# Designing a minibinder for a Mogibacterium C_GCAxxG_C_C family protein

How can a small helical protein cover greasy side chains while accommodating the charges and backbone groups scattered among them? That is the problem posed by this site, formed from helices and loops of a C_GCAxxG_C_C family protein from Mogibacterium. All structures and outcomes here are predictions, untested by experiment.

Target sequence: MTKETVAENFKNGIDCGQVVAGQFEEETGYSLSQLRKMSACYAAGMMRGETCGAVLAAYNVIGLIYGHDEEGDDVQKGQMLQKMLRFNELFGEKYSQGFQCKELLGADISTPEGGKKINEENLLFNLCPAICCDVVEVLKKVISE

Starting binder: GPVFDADEEREALFFARFPLFAYVNVHGLSDDPDDEEAMDWYAYLREQYGDVFDRVMAQVRRAVQ

The predicted pose of the binder on its target:
């Protein structure tokens, strides 16, 4: 997946979380449609400038692969937590500014001032495609370990 | 305001949608002409996006009804 492919998805209405989740059909066993629908509400940090939608989609993928789903399954829960914490470590090394949309962009999209900066500096196309690519790479590394 | 070709229009729809929806999600949709922050923000977006802003605003209004 390239930054150019991500940007084209954005132009077609497929948002950053959907782009990330959609890369993991094989690993999750879920269809593209299911992965996109599951991640659709994450855009623009849940429309609040909060946690990056790409990061939220990565957590969905980790949950689908490693998540515990039975009462008292502490072993599976521990494995999921290990993978989540590893993802957080690797993503945090690449992005020291934080995990939130507003931190990663340096602008709060829910405010007029932040929205103006995002528009005038083209931040959604200058920053978010690279973030999506990096999230996919980090997530692939976590899965392969 | 600006006139967009088809490819520019897709970009404009993407750009205009999130700032307006995020603002409305956090602050609500305001039609009060005395709400200077909201009116100034809508005027800025309309200037940047022209007719695309009007379409996005219509989507926002339907979403909050």
């Amino acid at each position: 997946m390239t930054k150019e492919t991500v940007a084209e998805n954005f132009k077609n209405g497929i948002d950053c979380g959907q782009v990330v989740a959609g890369q993991f059909e094989e690993e999750t066993g879920y269809s593209l449609s299911q992965l996109r629908k599951m991640s659709a509400c994450y855009a623009a940090g849940m429309m609040r400038g909060e946690t990056c939608g790409a990061v939220l989609a990565a957590y969905n993928v980790i949950g689908l692969i490693y998540g515990h789903d039975e009462e008292g399954d502490d072993v599976q829960k521990g494995q999921m937590l290990q993978k989540m914490l590893r993802f957080n470590e690797l993503f945090g090394e690449k992005y020291s500014q934080g995990f939130q949309c507003k931190e990663l962009l340096g602008a709060d999209i829910s405010t007029p001032e932040g929205g103006k900066k995002i528009n005038e500096e083209n931040l959604l196309f200058n920053l978010c495609p690279a973030i999506c690519c990096d999230v996919v790479e980090v997530l692939k590394k976590v899965i392969s370990e | 305001g600006p006139v967009f070709d088809a490819d520019e229009e897709r970009e404009a729809l993407f750009f205009a949608r999130f700032p307006l929806f995020a603002y409305v999600n956090v602050h609500g949709l305001s039609d009060d002409p005395d709400d200077e922050e909201a009116m100034d923000w809508y005027a800025y977006l309309r200037e940047q996006y022209g007719d695309v802003f009007d379409r996005v605003m219509a989507q926002v209004r339907r979403a909050v009804q």

Each trial mutates the reference, meaning the best binder so far, and is compared with it.

## The loop-facing surface and target Asn119

Trial 1. What happens with Ala22 to Gly and His27 to Asn, both in the binder's first helix?

Result: Computed binding goes down. Gly22 only grazes target Met47, Ile109 and Ser110, where alanine nestles, and Asn27 loses histidine's hydrogen bond to the Ser110 backbone. Either mutation could be responsible.

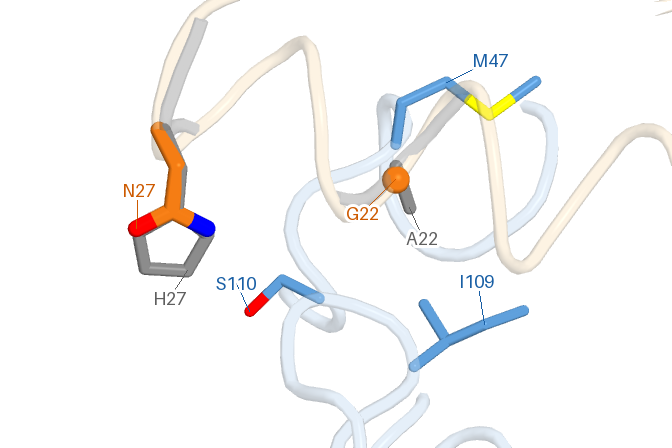
Ala22 to Gly and His27 to Asn, with old side chains gray, new ones orange, and target Met47, Ile109 and Ser110 blue. In every panel, a dashed line is a polar contact in that particular model; the text goes by what most predictions agree on, which may be fewer bonds.

Trial 2. How does Tyr49 to Lys, in the second helix, fare?

Result: It scores above the reference and is kept. Both side chains hydrogen-bond to target Asn119, and binder Asp7 gains packing against target Lys11. These contacts offer no clear explanation.

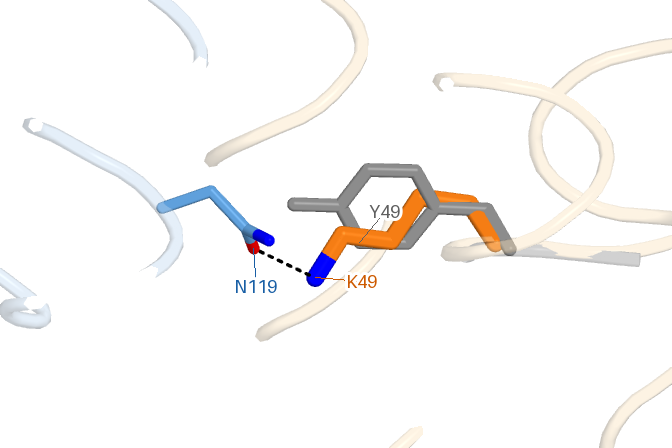
Tyr49 to Lys beside target Asn119.

Trial 3. What does Phe18 to Gln do in the first helix?

Result: It is predicted to boost binding and joins the reference. Phenylalanine presses against target Asp15, Ala43, Ala44 and Met47, whereas glutamine hydrogen-bonds to Asp15 and rests on target Leu124. A bulky ring may be a poor neighbor for the charged aspartate.

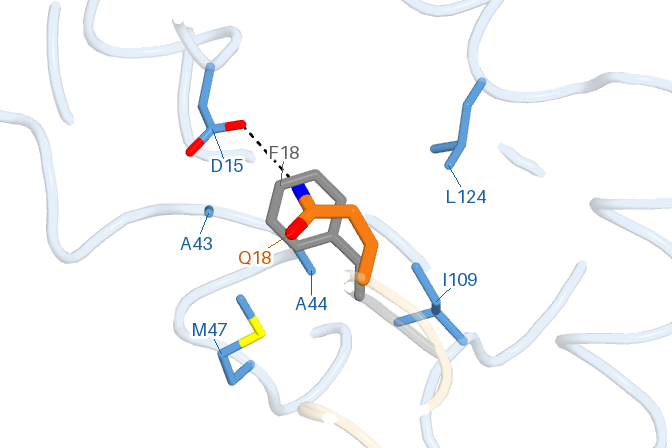
Phe18 to Gln among target Asp15, Ala43, Ala44, Met47 and Leu124.

Trial 4. What follows from Gln18 to Leu?

Result: Computed binding holds steady, and glutamine stays. Leucine forfeits the bond to target Asp15 and only brushes nearby nonpolar residues. The previous gain therefore probably owes more to removing the ring than to adding a hydrogen bond.

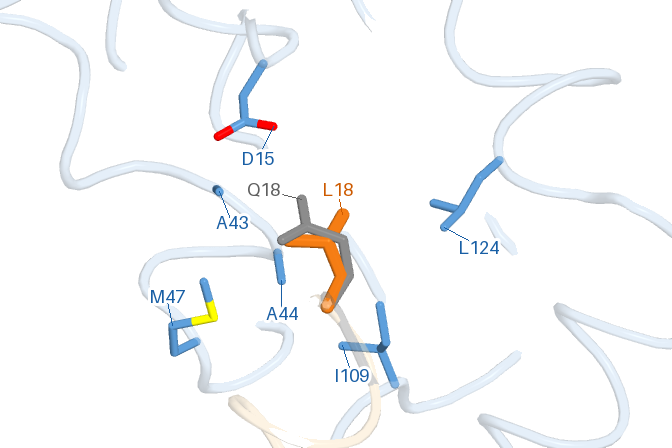
Gln18 to Leu among target Asp15, Ala43, Met47, Ile109 and Leu124.

## Around target Ser110 and Gly13

Trial 5. What is the effect of His27 to Met?

Result: The calculation strongly disfavors it. Histidine hydrogen-bonds to the backbone of target Ser110, a role that methionine is poorly equipped to fill. The variant cannot be placed reliably on the target, so the cause is uncertain.

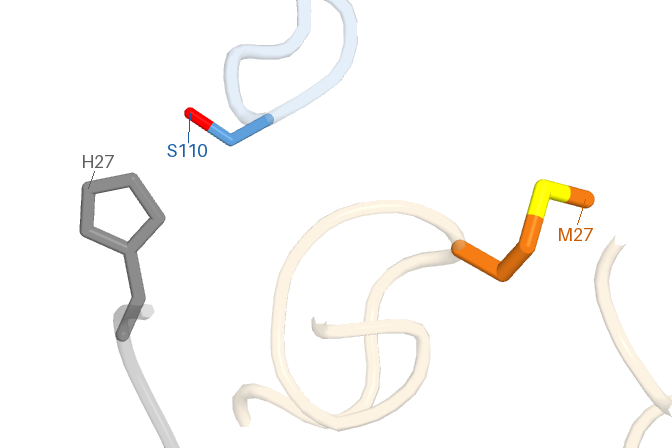
His27 to Met, overlaid on the reference pose beside target Ser110.

Trial 6. How does Arg17 to Leu, in the first helix, compare?

Result: It scores far below the reference. Arginine merely skims target Gly13, and leucine has no lasting contact, so local packing does not explain the drop. The effect may be indirect: binder Asp7 loses its salt bridge to target Lys11, and binder Tyr23 leaves target Ser110.

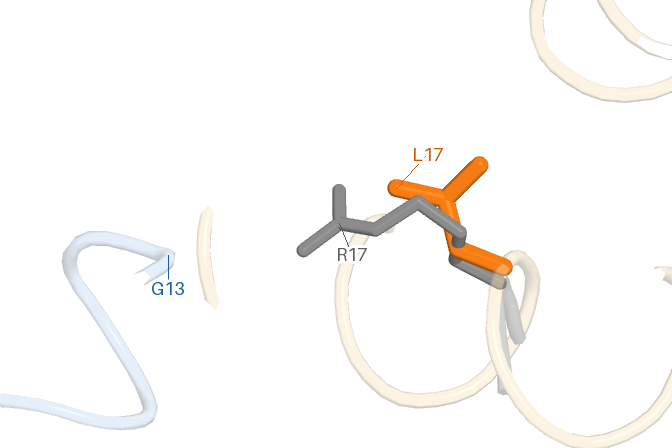
Arg17 to Leu near target Gly13.

Trial 7. What happens with His27 to Phe?

Result: A much weaker binder is expected. No trustworthy bound arrangement emerges, so the new contacts are unknown. A ring alone apparently cannot replace histidine, whose particular shape and polarity may suit the loop around target Ser110.

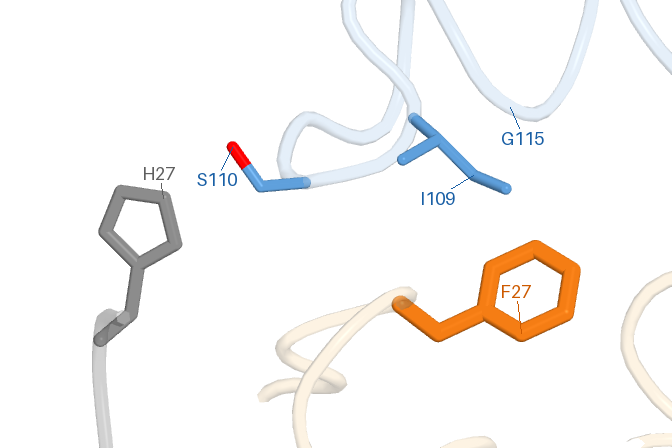
His27 to Phe, overlaid on the reference pose near target Ile109, Ser110 and Gly115.

## The first helix near target Lys11 and Phe125

Trial 8. What do Glu11 to Gln and Pro19 to Ala do together?

Result: Computed binding goes up sharply, and both are carried forward. Gln11 lies against target Lys11 and Phe125 just as glutamate does. Ala19 touches target Ile109 less than proline, while binder Phe15 gains contact with target Gly115. Removing a charge beside an aromatic ring may ease burial, and replacing proline may steady the helix, but neither mutation is tested alone.

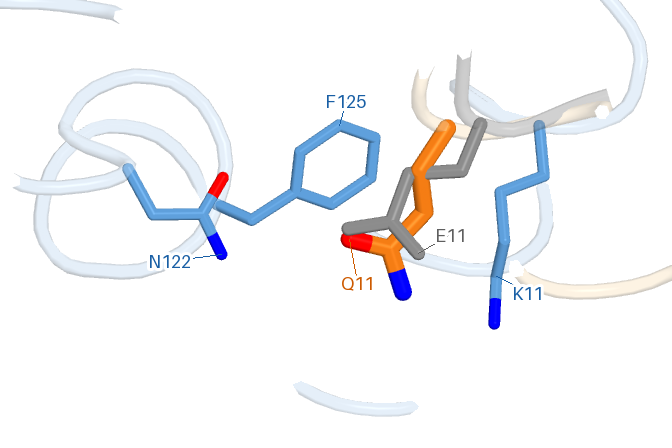
Glu11 to Gln with target Lys11, Asn122 and Phe125.

Trial 9. How do Arg10 to Glu and Asn25 to Gln fare?

Result: The pair is predicted to diminish binding. Glu10 gives up arginine's salt bridge to target Glu8 and hydrogen bond to target Asn12. The longer Gln25 still touches target Met47 but no longer bonds to its backbone. The two effects cannot be separated here.

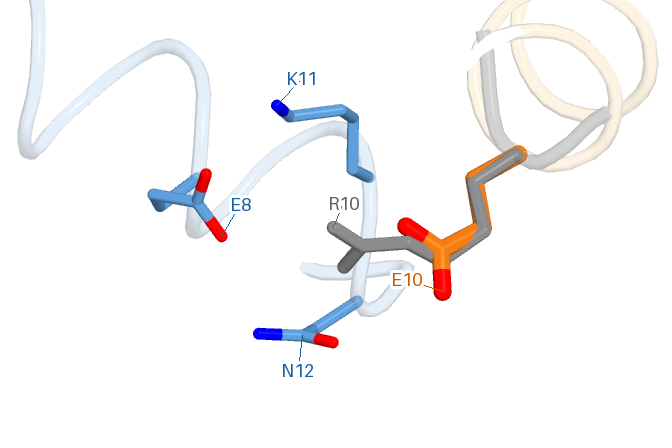
Arg10 to Glu with target Glu8, Lys11 and Asn12.

Trial 10. What follows from Arg10 to Lys with Val26 to Lys?

Result: The variant scores level with the reference and is set aside. Lys10 retains only packing against target Lys11, and Lys26 keeps target Ser110 but loses target Arg48. Binder His27 also loses its backbone hydrogen bond, suggesting that this bond alone does not explain histidine's value.

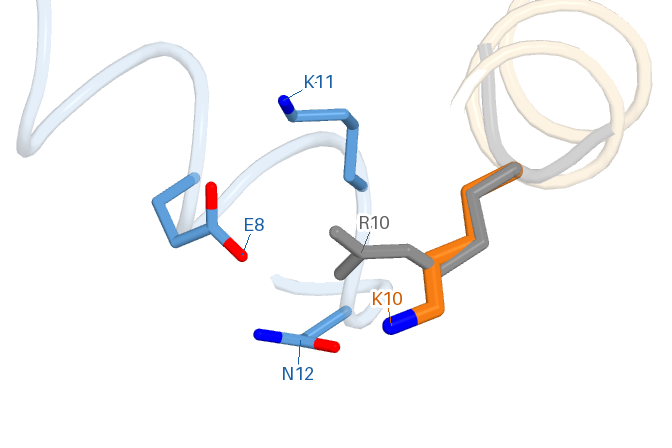
Arg10 to Lys with target Glu8, Lys11 and Asn12.

Trial 11. What is the effect of Phe14 to Asn?

Result: Predicted binding is about the same, so phenylalanine remains. Its ring sits against target Phe10, Leu124 and Phe125. Asparagine keeps the Phe125 contact and hydrogen-bonds to the Phe10 backbone, while binder Gln18 switches its bond from target Asp15 to the backbone of target Ala44. Polar contacts may offset the lost packing.

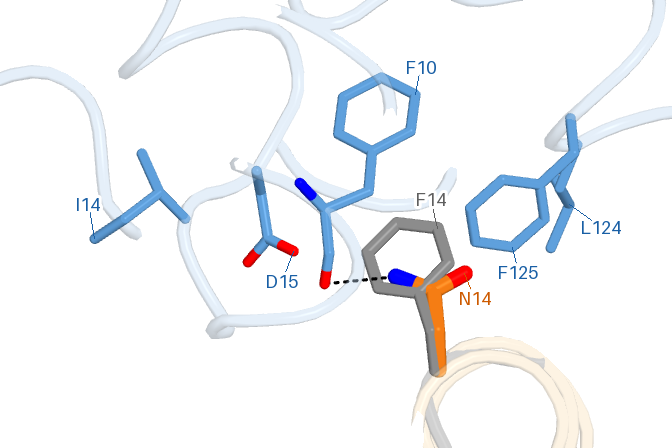
Phe14 to Asn among target Phe10, Asp15, Leu124 and Phe125.

## Around target Pro112 and Met47

Trial 12. How does Trp41 to Tyr, in the second helix, compare?

Result: The calculation has no clear preference, and tryptophan stays. Tyrosine loses target Gly115 but still covers target Pro112 and Lys116, and binder Tyr44 gains a hydrogen bond to target Glu120. A smaller aromatic face seems sufficient.

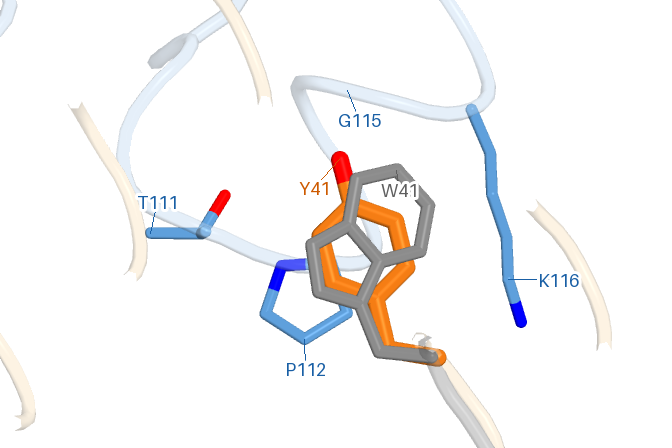
Trp41 to Tyr with target Pro112, Gly115 and Lys116.

Trial 13. What do Gln18 to Asn and Ala22 to Glu do together?

Result: The variant is expected to be a weaker binder. The shorter Asn18 loses the bond to target Asp15. Glu22 keeps alanine's contacts and adds target Ala44, but brings negative charge near target Asp108. Since Leu18 does without that bond, repulsion is a plausible cause, though it is not isolated.

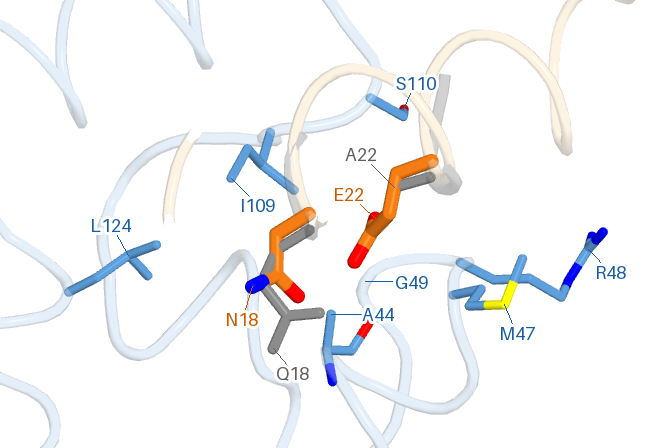
Gln18 to Asn and Ala22 to Glu near target Ala44, Met47, Ile109, Ser110 and Leu124.

## The binder's charged side chains

Trial 14. What happens with Glu37 to Asp in the second helix?

Result: Computed binding hardly moves, and the reference stands. Aspartate, one carbon shorter, loses glutamate's contact with target Pro112, which evidently contributes little.

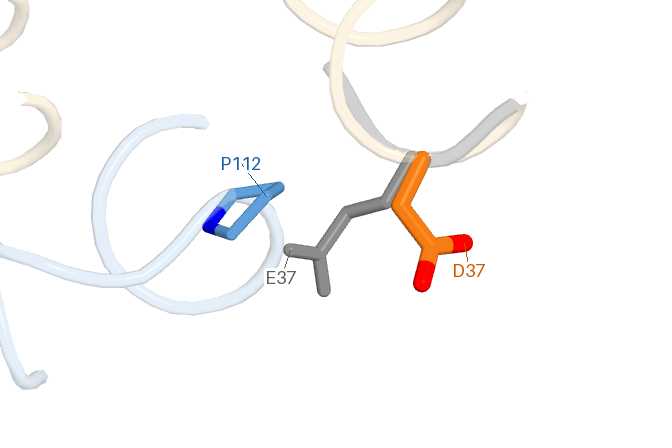
Glu37 to Asp near target Pro112.

Trial 15. How does Arg10 to Val fare?

Result: It scores about even with the reference and is not adopted. Valine still leans on target Lys11 but cannot make arginine's polar bonds to target Glu8 and Asn12. Those appear dispensable, perhaps because water competes for them. Trial 9's decline thus more likely reflects the added negative charge, the mutation of binder Asn25, or both.

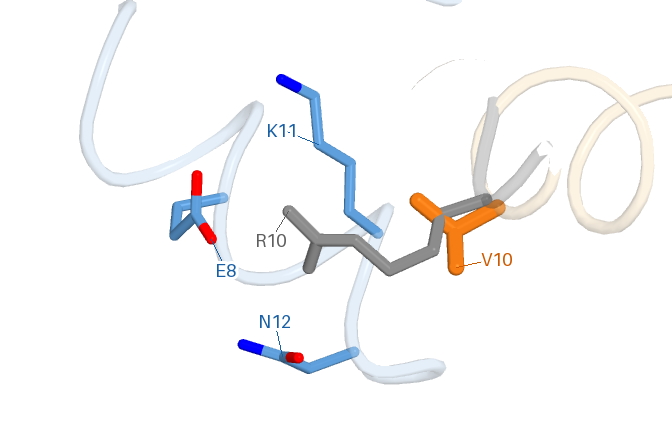
Arg10 to Val with target Glu8, Lys11 and Asn12.

## The target surface from Pro112 to Asn119

Trial 16. What follows from Phe15 to Trp in the first helix and Gln48 to Met in the second?

Result: The calculation disfavors the pair. Trp15 keeps target Gly115, Asn119 and Leu124 but loses target Ile118, and Met48 lacks glutamine's hydrogen bond to Asn119. A poorer ring fit or the missing amide could each contribute.

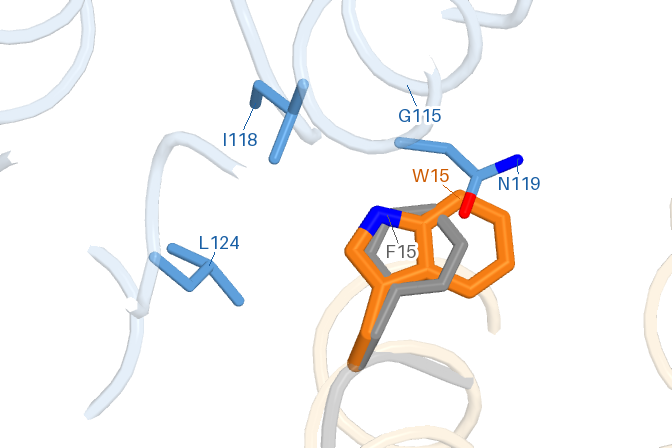
Phe15 to Trp among target Gly115, Ile118, Asn119 and Leu124.

Trial 17. What does Trp41 to Ser do?

Result: Computed binding goes down steeply. Serine scarcely reaches target Pro112 and gives up the packing against target Gly115 and Lys116. A new salt bridge from binder Asp40 to Lys116 does not make up the loss. Given that tyrosine is tolerated, this patch probably needs a broad side chain over it.

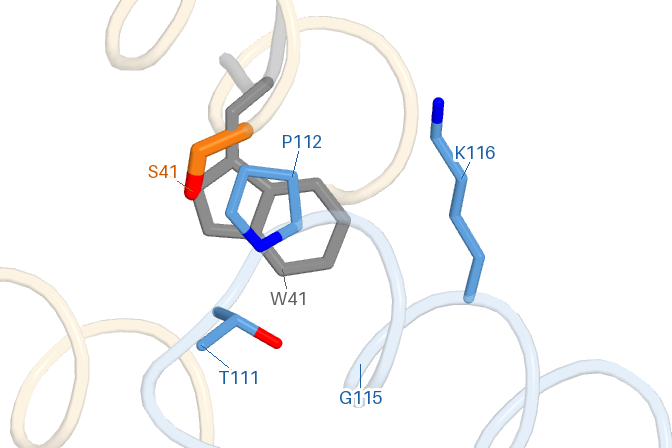
Trp41 to Ser with target Pro112, Gly115 and Lys116.

## The whole interface

The best design carries Glu11 to Gln, Phe18 to Gln, Pro19 to Ala and Tyr49 to Lys. It scores far above the start, and its interface is predicted with confidence.

Final binder: GPVFDADEERQALFFARQALFAYVNVHGLSDDPDDEEAMDWYAYLREQKGDVFDRVMAQVRRAVQ

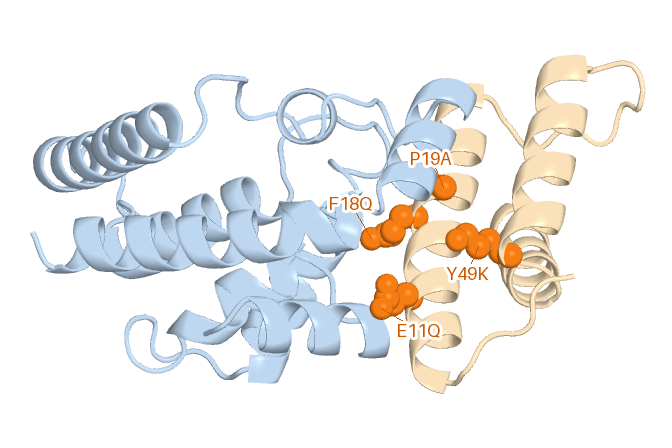
The final complex, with the target pale blue, the binder pale orange, and side chains that differ from the start as orange spheres.

The predictions favor a binder with an aromatic side chain at position 41 over target Pro112 and Lys116, histidine at 27 beside target Ser110, and glutamine or leucine at 18 near target Asp15. They also favor binder Gln11 and Ala19 together and, for unclear reasons, Arg17 and Lys49. Paired mutations give more tentative support to Phe15 and Ala22 for packing, and to Asn25 and Gln48 for hydrogen bonds. Binder positions 10, 14 and 37 allow some variation.

By these calculations, the clearest things to avoid in the binder are serine at 41, methionine or phenylalanine at 27, leucine at 17 and phenylalanine at 18. Negative charge near target Glu8 or Asp108 is also suspect.